Student: The target is the archaeal DNA-binding transcriptional repressor ArsR: MLDKKLPMITRKRSPPPQTGEEKASCREDCREDGPCCEAENTLLRLYGDRSIARERCLRVCSQVKKIDEEQLTEEMRVFRALTDATRLKILRLLSDGELCIVELMLALKRPQSSISHNLSILEDAGLVKERKEGKWCRYRISDEAVYDMLNLAGRLKRK

The starting minibinder is: MKRRNFNKLSEELREFLRDILTDEEIDEFFSEEDNEEMLEQLEELFEEYGAEGFKEYIRRLQQ

Predicted starting complex, target first:
């Protein structure tokens, strides 16, 4: 993208403005003082070159349009469910196999209502699954990806 | 809150629970409305593993 030989750090005088193409470098419905045009003007001050600023602005605008708001909502549900010490402990215990509520109660030393509540939150976020076996309800990690998320989070803190 | 539900358990299971839980934890576990299903499940697990096996199993989970 930056194959053209432009100074990485050094600012130069801006080339003459290219008239008649302001909207072409941003979104088609962009107004001169809109968010897209504001970003280009900011980048122009940073790079000192309108062609570079426009190209960068178009890339950022394209990346922003690719953001799926519905997917973000689902991702937030997962992260909110992970933001609790008891629920993290439950997930780590379940990574070694299925457990029932009574086993979780004893392992974590928490009453049934607390364990059941936290399991419901984890299940609603798609992090655990219930399997009925007669009158027993057993829980398991829904996917090994859950375990991978926990391991990755731990590595980020080890430095 | 009373230990009414705790006293419904077999003596052997009560001794086991006193060995792994504090008095406050026992009060909290059994202070809720009587849930006979939970009590039966606890007895069944205890019978399945035996006192020593269940104690070791729970202790390992707590690690």
């Amino acid at each position: 993208m930056l194959d053209k030989k432009l100074p990485m750090i050094t600012r130069k005088r801006s080339p003459p403005p290219q008239t008649g193409e302001e909207k072409a470098s941003c979104r088609e419905d962009c107004r001169e003082d809109g968010p897209c045009c504001e970003a280009e003007n900011t980048l122009l001050r940073l790079y000192g070159d309108r062609s570079i600023a426009r190209e960068r602005c178009l890339r950022v605008c394209s990346q922003v349009k690719k953001i799926d708001e519905e997917q973000l909502t689902e991702e937030m549900r997962v992260f909110r469910a992970l933001t609790d010490a008891t629920r993290l402990k439950i997930l780590r215990l379940l990574s070694d196999g299925e457990l029932c509520i009574v086993e979780l109660m004893l392992a974590l030393k928490r009453p049934q209502s607390s364990i059941s509540h936290n399991l419901s939150i984890l299940e609603d976020a798609g992090l655990v699954k219930e399997r009925k076996e007669g009158k027993w309800c057993r829980y398991r990690i829904s996917d090994e990806a859950v375990y991978d998320m926990l391991n990755l989070a731990g590595r980020l803190k080890r430095k | 809150m009373k230990r009414r539900n705790f006293n419904k358990l077999s003596e052997e299971l009560r001794e086991f629970l006193r060995d792994i839980l504090t008095d406050e934890e026992i009060d909290e576990f059994f202070s809720e409305e009587d849930n006979e299903e939970m009590l039966e499940q606890l007895e069944e697990l205890f019978e399945e593993y035996g006192a020593e096996g269940f104690k070791e199993y729970i202790r390992r989970l707590q690690q």

Tutor: Every structure and outcome here is a computed view of the interface, not a laboratory measurement.

Student: Binder loop residue L21 rests against target K109, while E37 only grazes target K135. Is L21R+E37Y a favourable change?

Tutor: No, it is predicted to be unfavourable. R21 hydrogen-bonds to the target's L106 backbone and Y37 meets K135, but binder I20, E25 and F29 lose K109. Placing arginine beside that positive lysine may be the cost, though the swaps aren't separated.

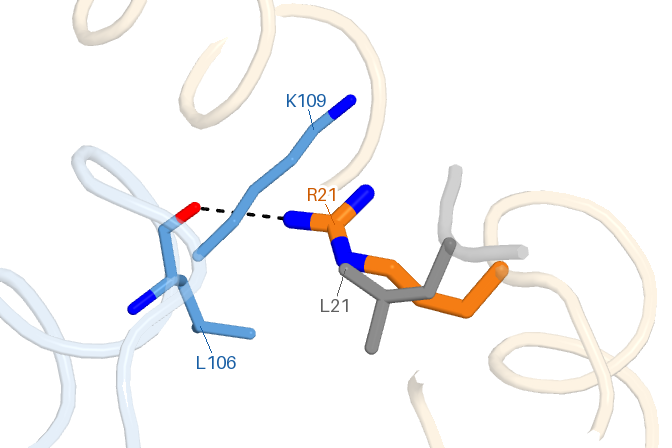
L21R near target L106 and K109, with the old side chain gray, the new one orange and target residues blue. Dashes in these pictures mark polar contacts in a single prediction; the text goes by what most predictions agree on, which may be fewer bonds.

Student: F29, in the binder's third helix, touches target M105, K109, R110 and P111. Is F29M worth pursuing?

Tutor: Not for binding, which is predicted to be unchanged. Methionine gives up M105 and P111 but reaches L106, and binder E25 gains a salt bridge to K109. The ring seems dispensable.

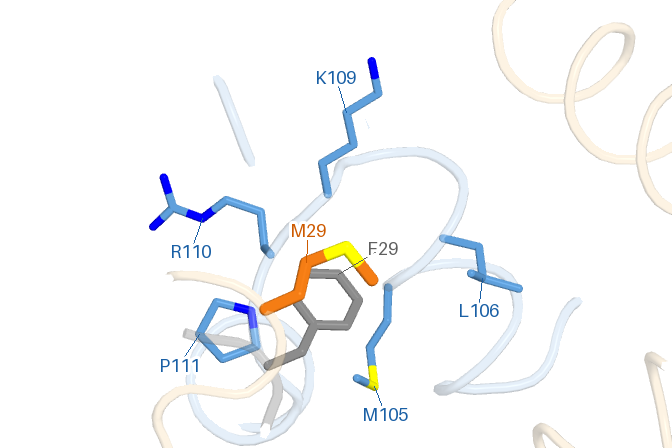
F29M with target M105, L106 and K109 to P111.

Student: Binder E32 hydrogen-bonds to target S113, M38 touches M105 and Q112, E44 pairs with K135 beside W136, and I58 meets L106. Could E32L+M38Q+E44K+I58L cost some grip?

Tutor: Yes, the modelled grip loosens. L58 keeps L106, but L32 makes no lasting contact, Q38 loses M105, and K44 loses the salt bridge. Removing acids that had polar partners plausibly contributes.

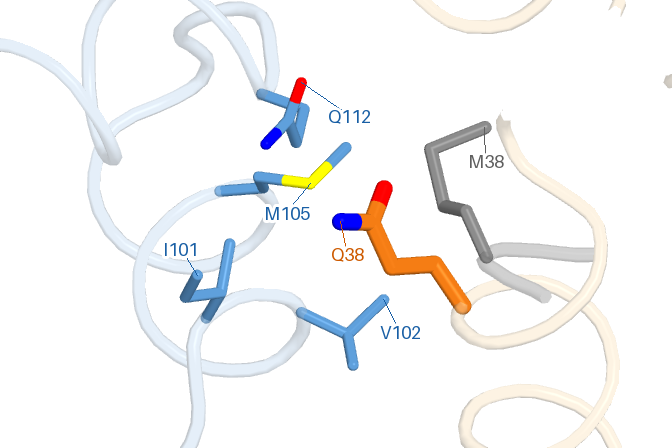
M38Q with target I101, V102, M105 and Q112.

Student: Q41, in the binder's fourth helix, lies against target V102 and W136. Does Q41N improve binding?

Tutor: No, predicted binding stays about the same. The shorter amide keeps W136 and loses V102, suggesting that this V102 contact matters little.

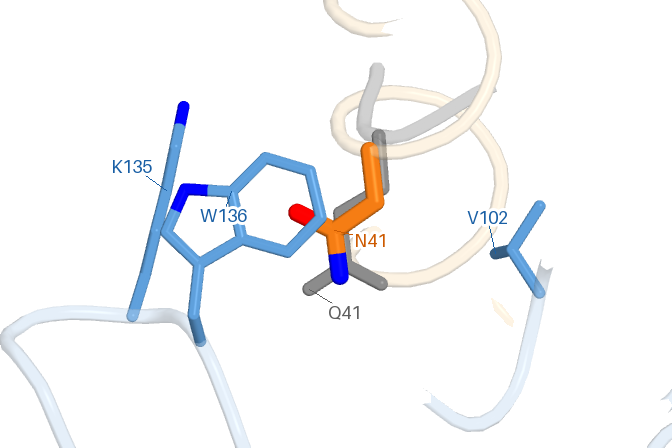
Q41N with target V102, K135 and W136.

Student: E25, in the binder's third helix, leans on target K109. Is E25G favourable?

Tutor: No, it is computed to be unfavourable. Glycine loses K109, and binder E32 loses its bond to S113. Glycine probably loosens the helix as well as removing an acid near the lysine.

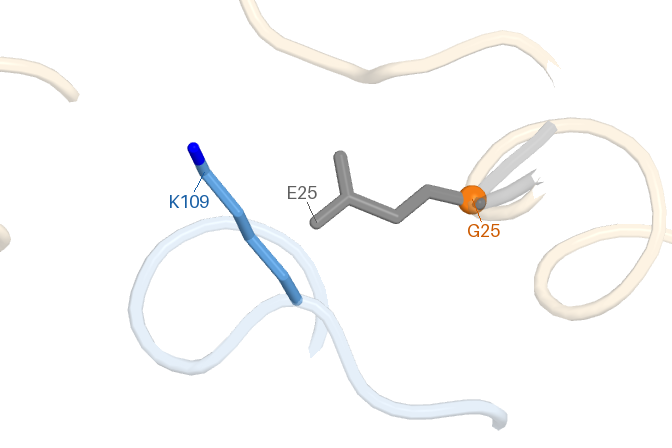
E25G beside target K109.

Student: Back at binder F29, which touches target M105 and K109 to P111, is F29V worth pursuing?

Tutor: Yes, it is predicted to bind better and becomes the running best. Valine touches only K109, while binder E25 forms a salt bridge with that lysine and E32 settles against P111 and S113. A smaller residue may let its neighbours fit, but F29M makes those gains too, so contacts don't fully explain the difference.

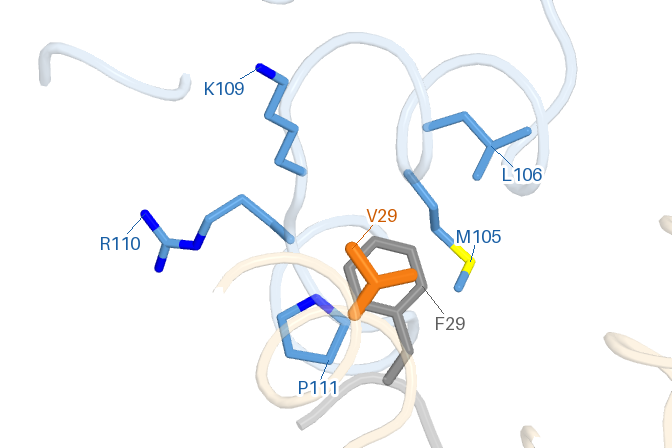
F29V with target M105, L106 and K109 to P111.

Student: Binder L21 touches target K109, S31 skims P111, E32 bonds to S113, and E44 pairs with K135. Could L21W+S31L+E32L+E44V cost some grip?

Tutor: Yes, the predicted grip is far looser. W21 adds L106, but neither new leucine holds the target, and V44 keeps only W136. Greasy side chains cannot replace hydrogen bonds and a salt bridge, which likely explains part of the drop.

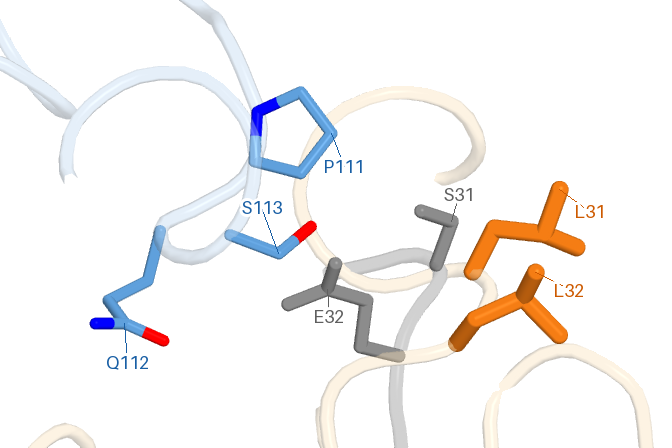
E32L and S31L near target P111, Q112 and S113.

Student: L45, in the binder's fourth helix, contacts target V102 and W136. Does L45F improve binding?

Tutor: No, it is expected to bind worse. The ring leaves both for target E103, perhaps because it is too bulky for leucine's place.

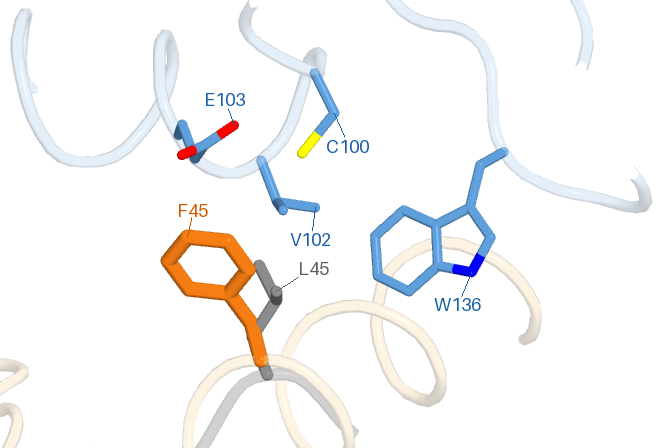
L45F with target C100, V102, E103 and W136.

Student: Binder L21 touches target K109, and E25 forms a salt bridge with it. Is L21S+E25D favourable?

Tutor: No, the prediction is unfavourable. D25 preserves the bridge, but S21 loses contact. Leucine's cover over the lysine's carbon chain may be what is missing, though the shorter acid could also matter.

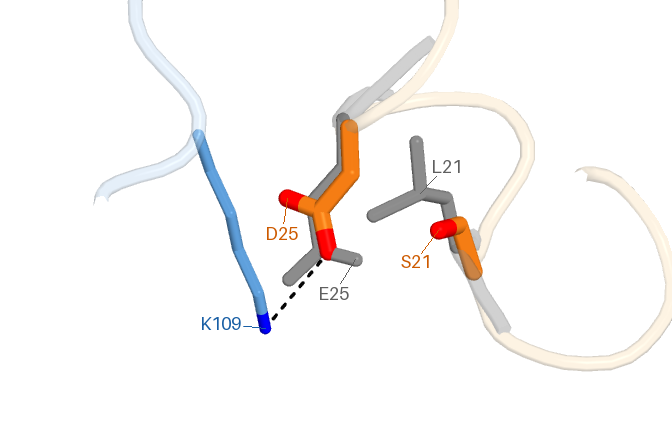
E25D and L21S beside target K109.

Student: Binder L17 brushes target L106, M38 touches M105, Y57 hydrogen-bonds to E103, and L61 meets L99 and A107. Is L17M+M38D+Y57K+L61I worth pursuing?

Tutor: No, it is predicted to bind far worse. That is despite M17 reaching L106, K57 pairing with E103, and I61 adding L93. D38 trades M105 for V102 and Q112, and a charge against hydrophobic surface may be costly, but no swap is isolated.

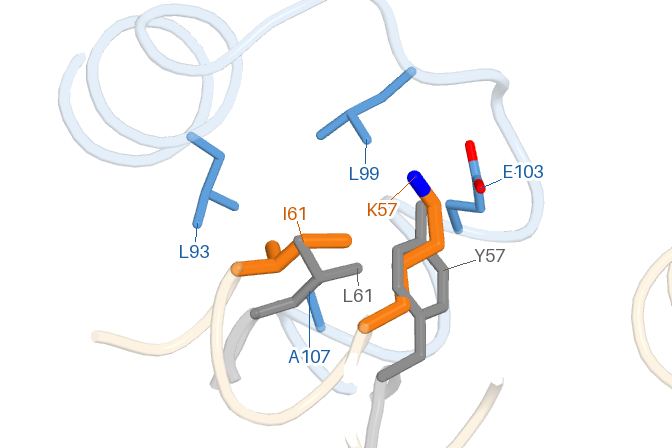
L61I and Y57K with target L93, L99, E103 and A107.

Student: Binder Q41 touches target V102 and W136, and now hydrogen-bonds to the K135 backbone. Could Q41F cost some grip?

Tutor: Yes, the computed grip loosens. The ring adds target C100 but cannot make that bond, while binder L42 loses L106 and E44 loses W136. Its bulk probably disturbs the neighbours.

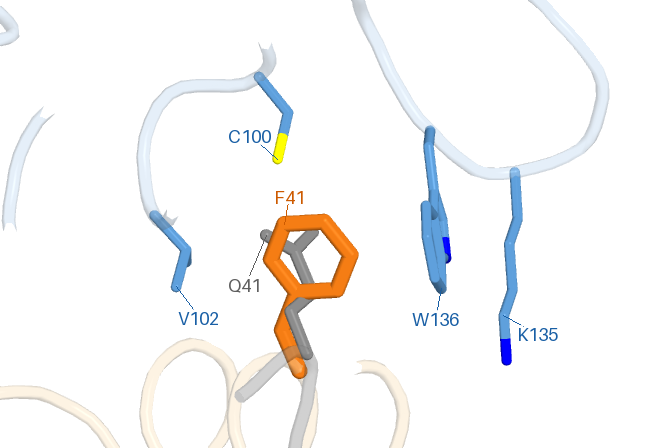
Q41F with target C100, V102, K135 and W136.

Student: Binder L42 sits against target V102 and L106, and Y57, in the fifth helix, hydrogen-bonds to E103. Does L42M+Y57H improve binding?

Tutor: Yes, predicted binding goes up, making this the running best. M42 retains V102 and H57 keeps the bond. Binder L17, M38 and L61 gain contact with target L106, Q112 and L93, respectively. Flexible methionine and a smaller ring may seat the helices better, though the credit can't be divided.

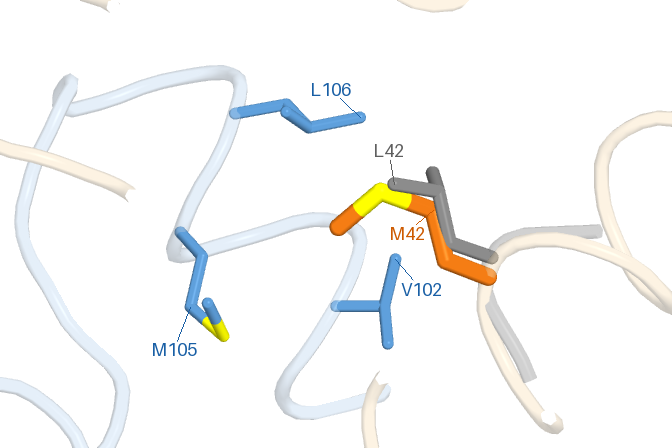
L42M with target V102, M105 and L106.

Student: E40, in the binder's fourth helix, makes a salt bridge with target K135. Is E40R favourable?

Tutor: It is predicted to be neutral, even though arginine puts like charges together. Perhaps binder E44 is partner enough for that lysine.

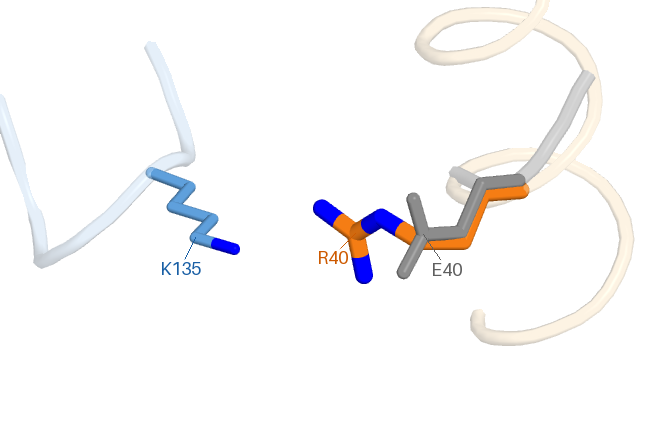
E40R beside target K135.

Student: E28, in the binder's third helix, touches target P111. Is E28I worth pursuing?

Tutor: Not for binding, as the prediction is unchanged. Isoleucine only grazes K109 and P111, so the original contact seems peripheral.

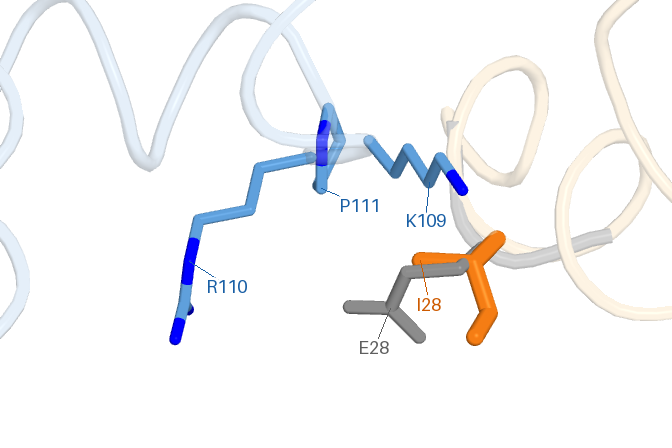
E28I with target K109, R110 and P111.

Student: Binder E28 meets target P111, and I58 meets L106. Could E28R+I58A cost some grip?

Tutor: Yes, the modelled grip loosens. R28 bonds to the K109 backbone, but A58 no longer reaches L106. That lost hydrophobic contact is a likely cause, although arginine near target K109 and R110 could also hurt.

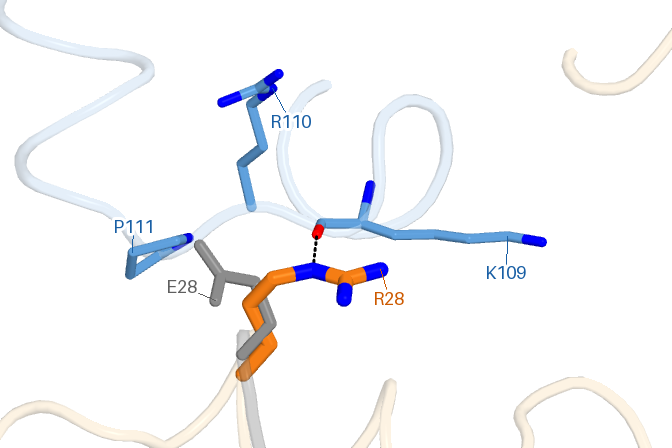
E28R with target K109, R110 and P111.

Student: Binder K2, F16 and E56 have no stable target contact, while loop residue E32 touches P111 and bonds to S113. Does K2N+F16A+E32D+E56R improve binding?

Tutor: Yes, computed binding goes up, and this becomes the running best. D32 gives up P111, keeps S113 and adds a bond to the Q112 backbone, while binder L45 leaves V102 and W136. The shorter acid may fit more neatly, but the other swaps, still out of contact, could act through the fold.

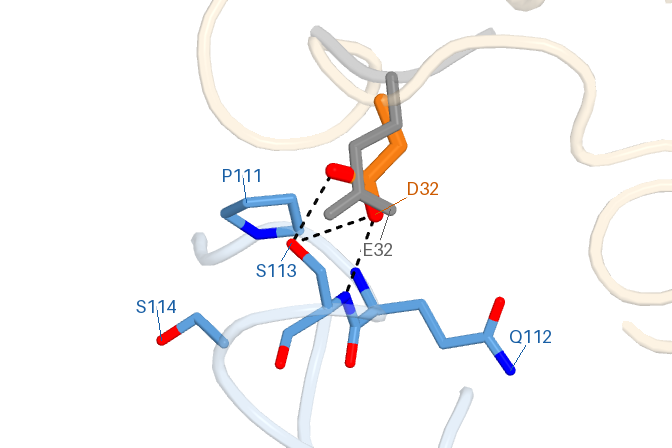
E32D with target P111, Q112, S113 and S114.

Student: Binder L17 touches target L106, L21 touches K109, E44 pairs with K135, and Q62 bonds to the L106 backbone. Is L17F+L21N+E44L+Q62K favourable?

Tutor: No, it is predicted to be unfavourable. F17 keeps L106, but N21 loses contact, L44 loses the salt bridge, and K62 trades its hydrogen bond for a positive charge near K109. Any of these could contribute.

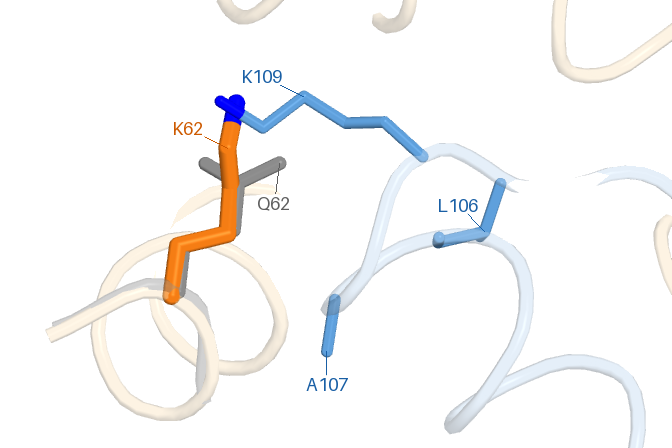
Q62K with target L106, A107 and K109.

Student: Which design comes out best overall?

Tutor: The one carrying F29V, L42M+Y57H and K2N+F16A+E32D+E56R. Its modelled interface is confident, and it is predicted to bind far better than the start: MNRRNFNKLSEELREALRDILTDEEIDEVFSDEDNEEMLEQMEELFEEYGAEGFKRHIRRLQQ

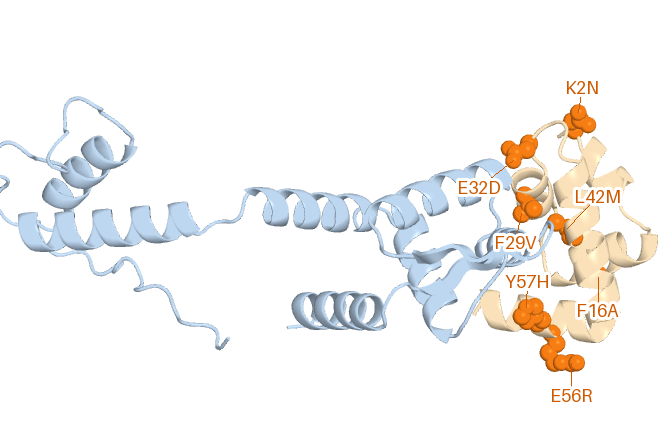
The final complex, with the target pale blue, the binder pale orange and changed side chains as orange spheres.

Student: What does this target want from a binder?

Tutor: The predictions favour hydrophobic cover for target V102, M105, L106 and A107, supplied by binder L17, M38, M42, F54, I58 and L61. Around target K109, they favour leucine at binder position 21, an acid at 25 and compact valine at 29.

They also favour polar partners around that patch: binder D32 for target Q112 and S113, a small amide at 41 beside W136, E44 for K135, H57 for E103, and Q62 for the L106 backbone. Binder positions 28 and 40 look more tolerant.

The predictions disfavour glycine at binder position 25 and phenylalanine at 41 or 45. Less certainly, since these come from combined swaps, they argue against removing the acids at 32 and 44, losing hydrophobic contact at 21, 38 or 58, and placing positive charge beside target K109.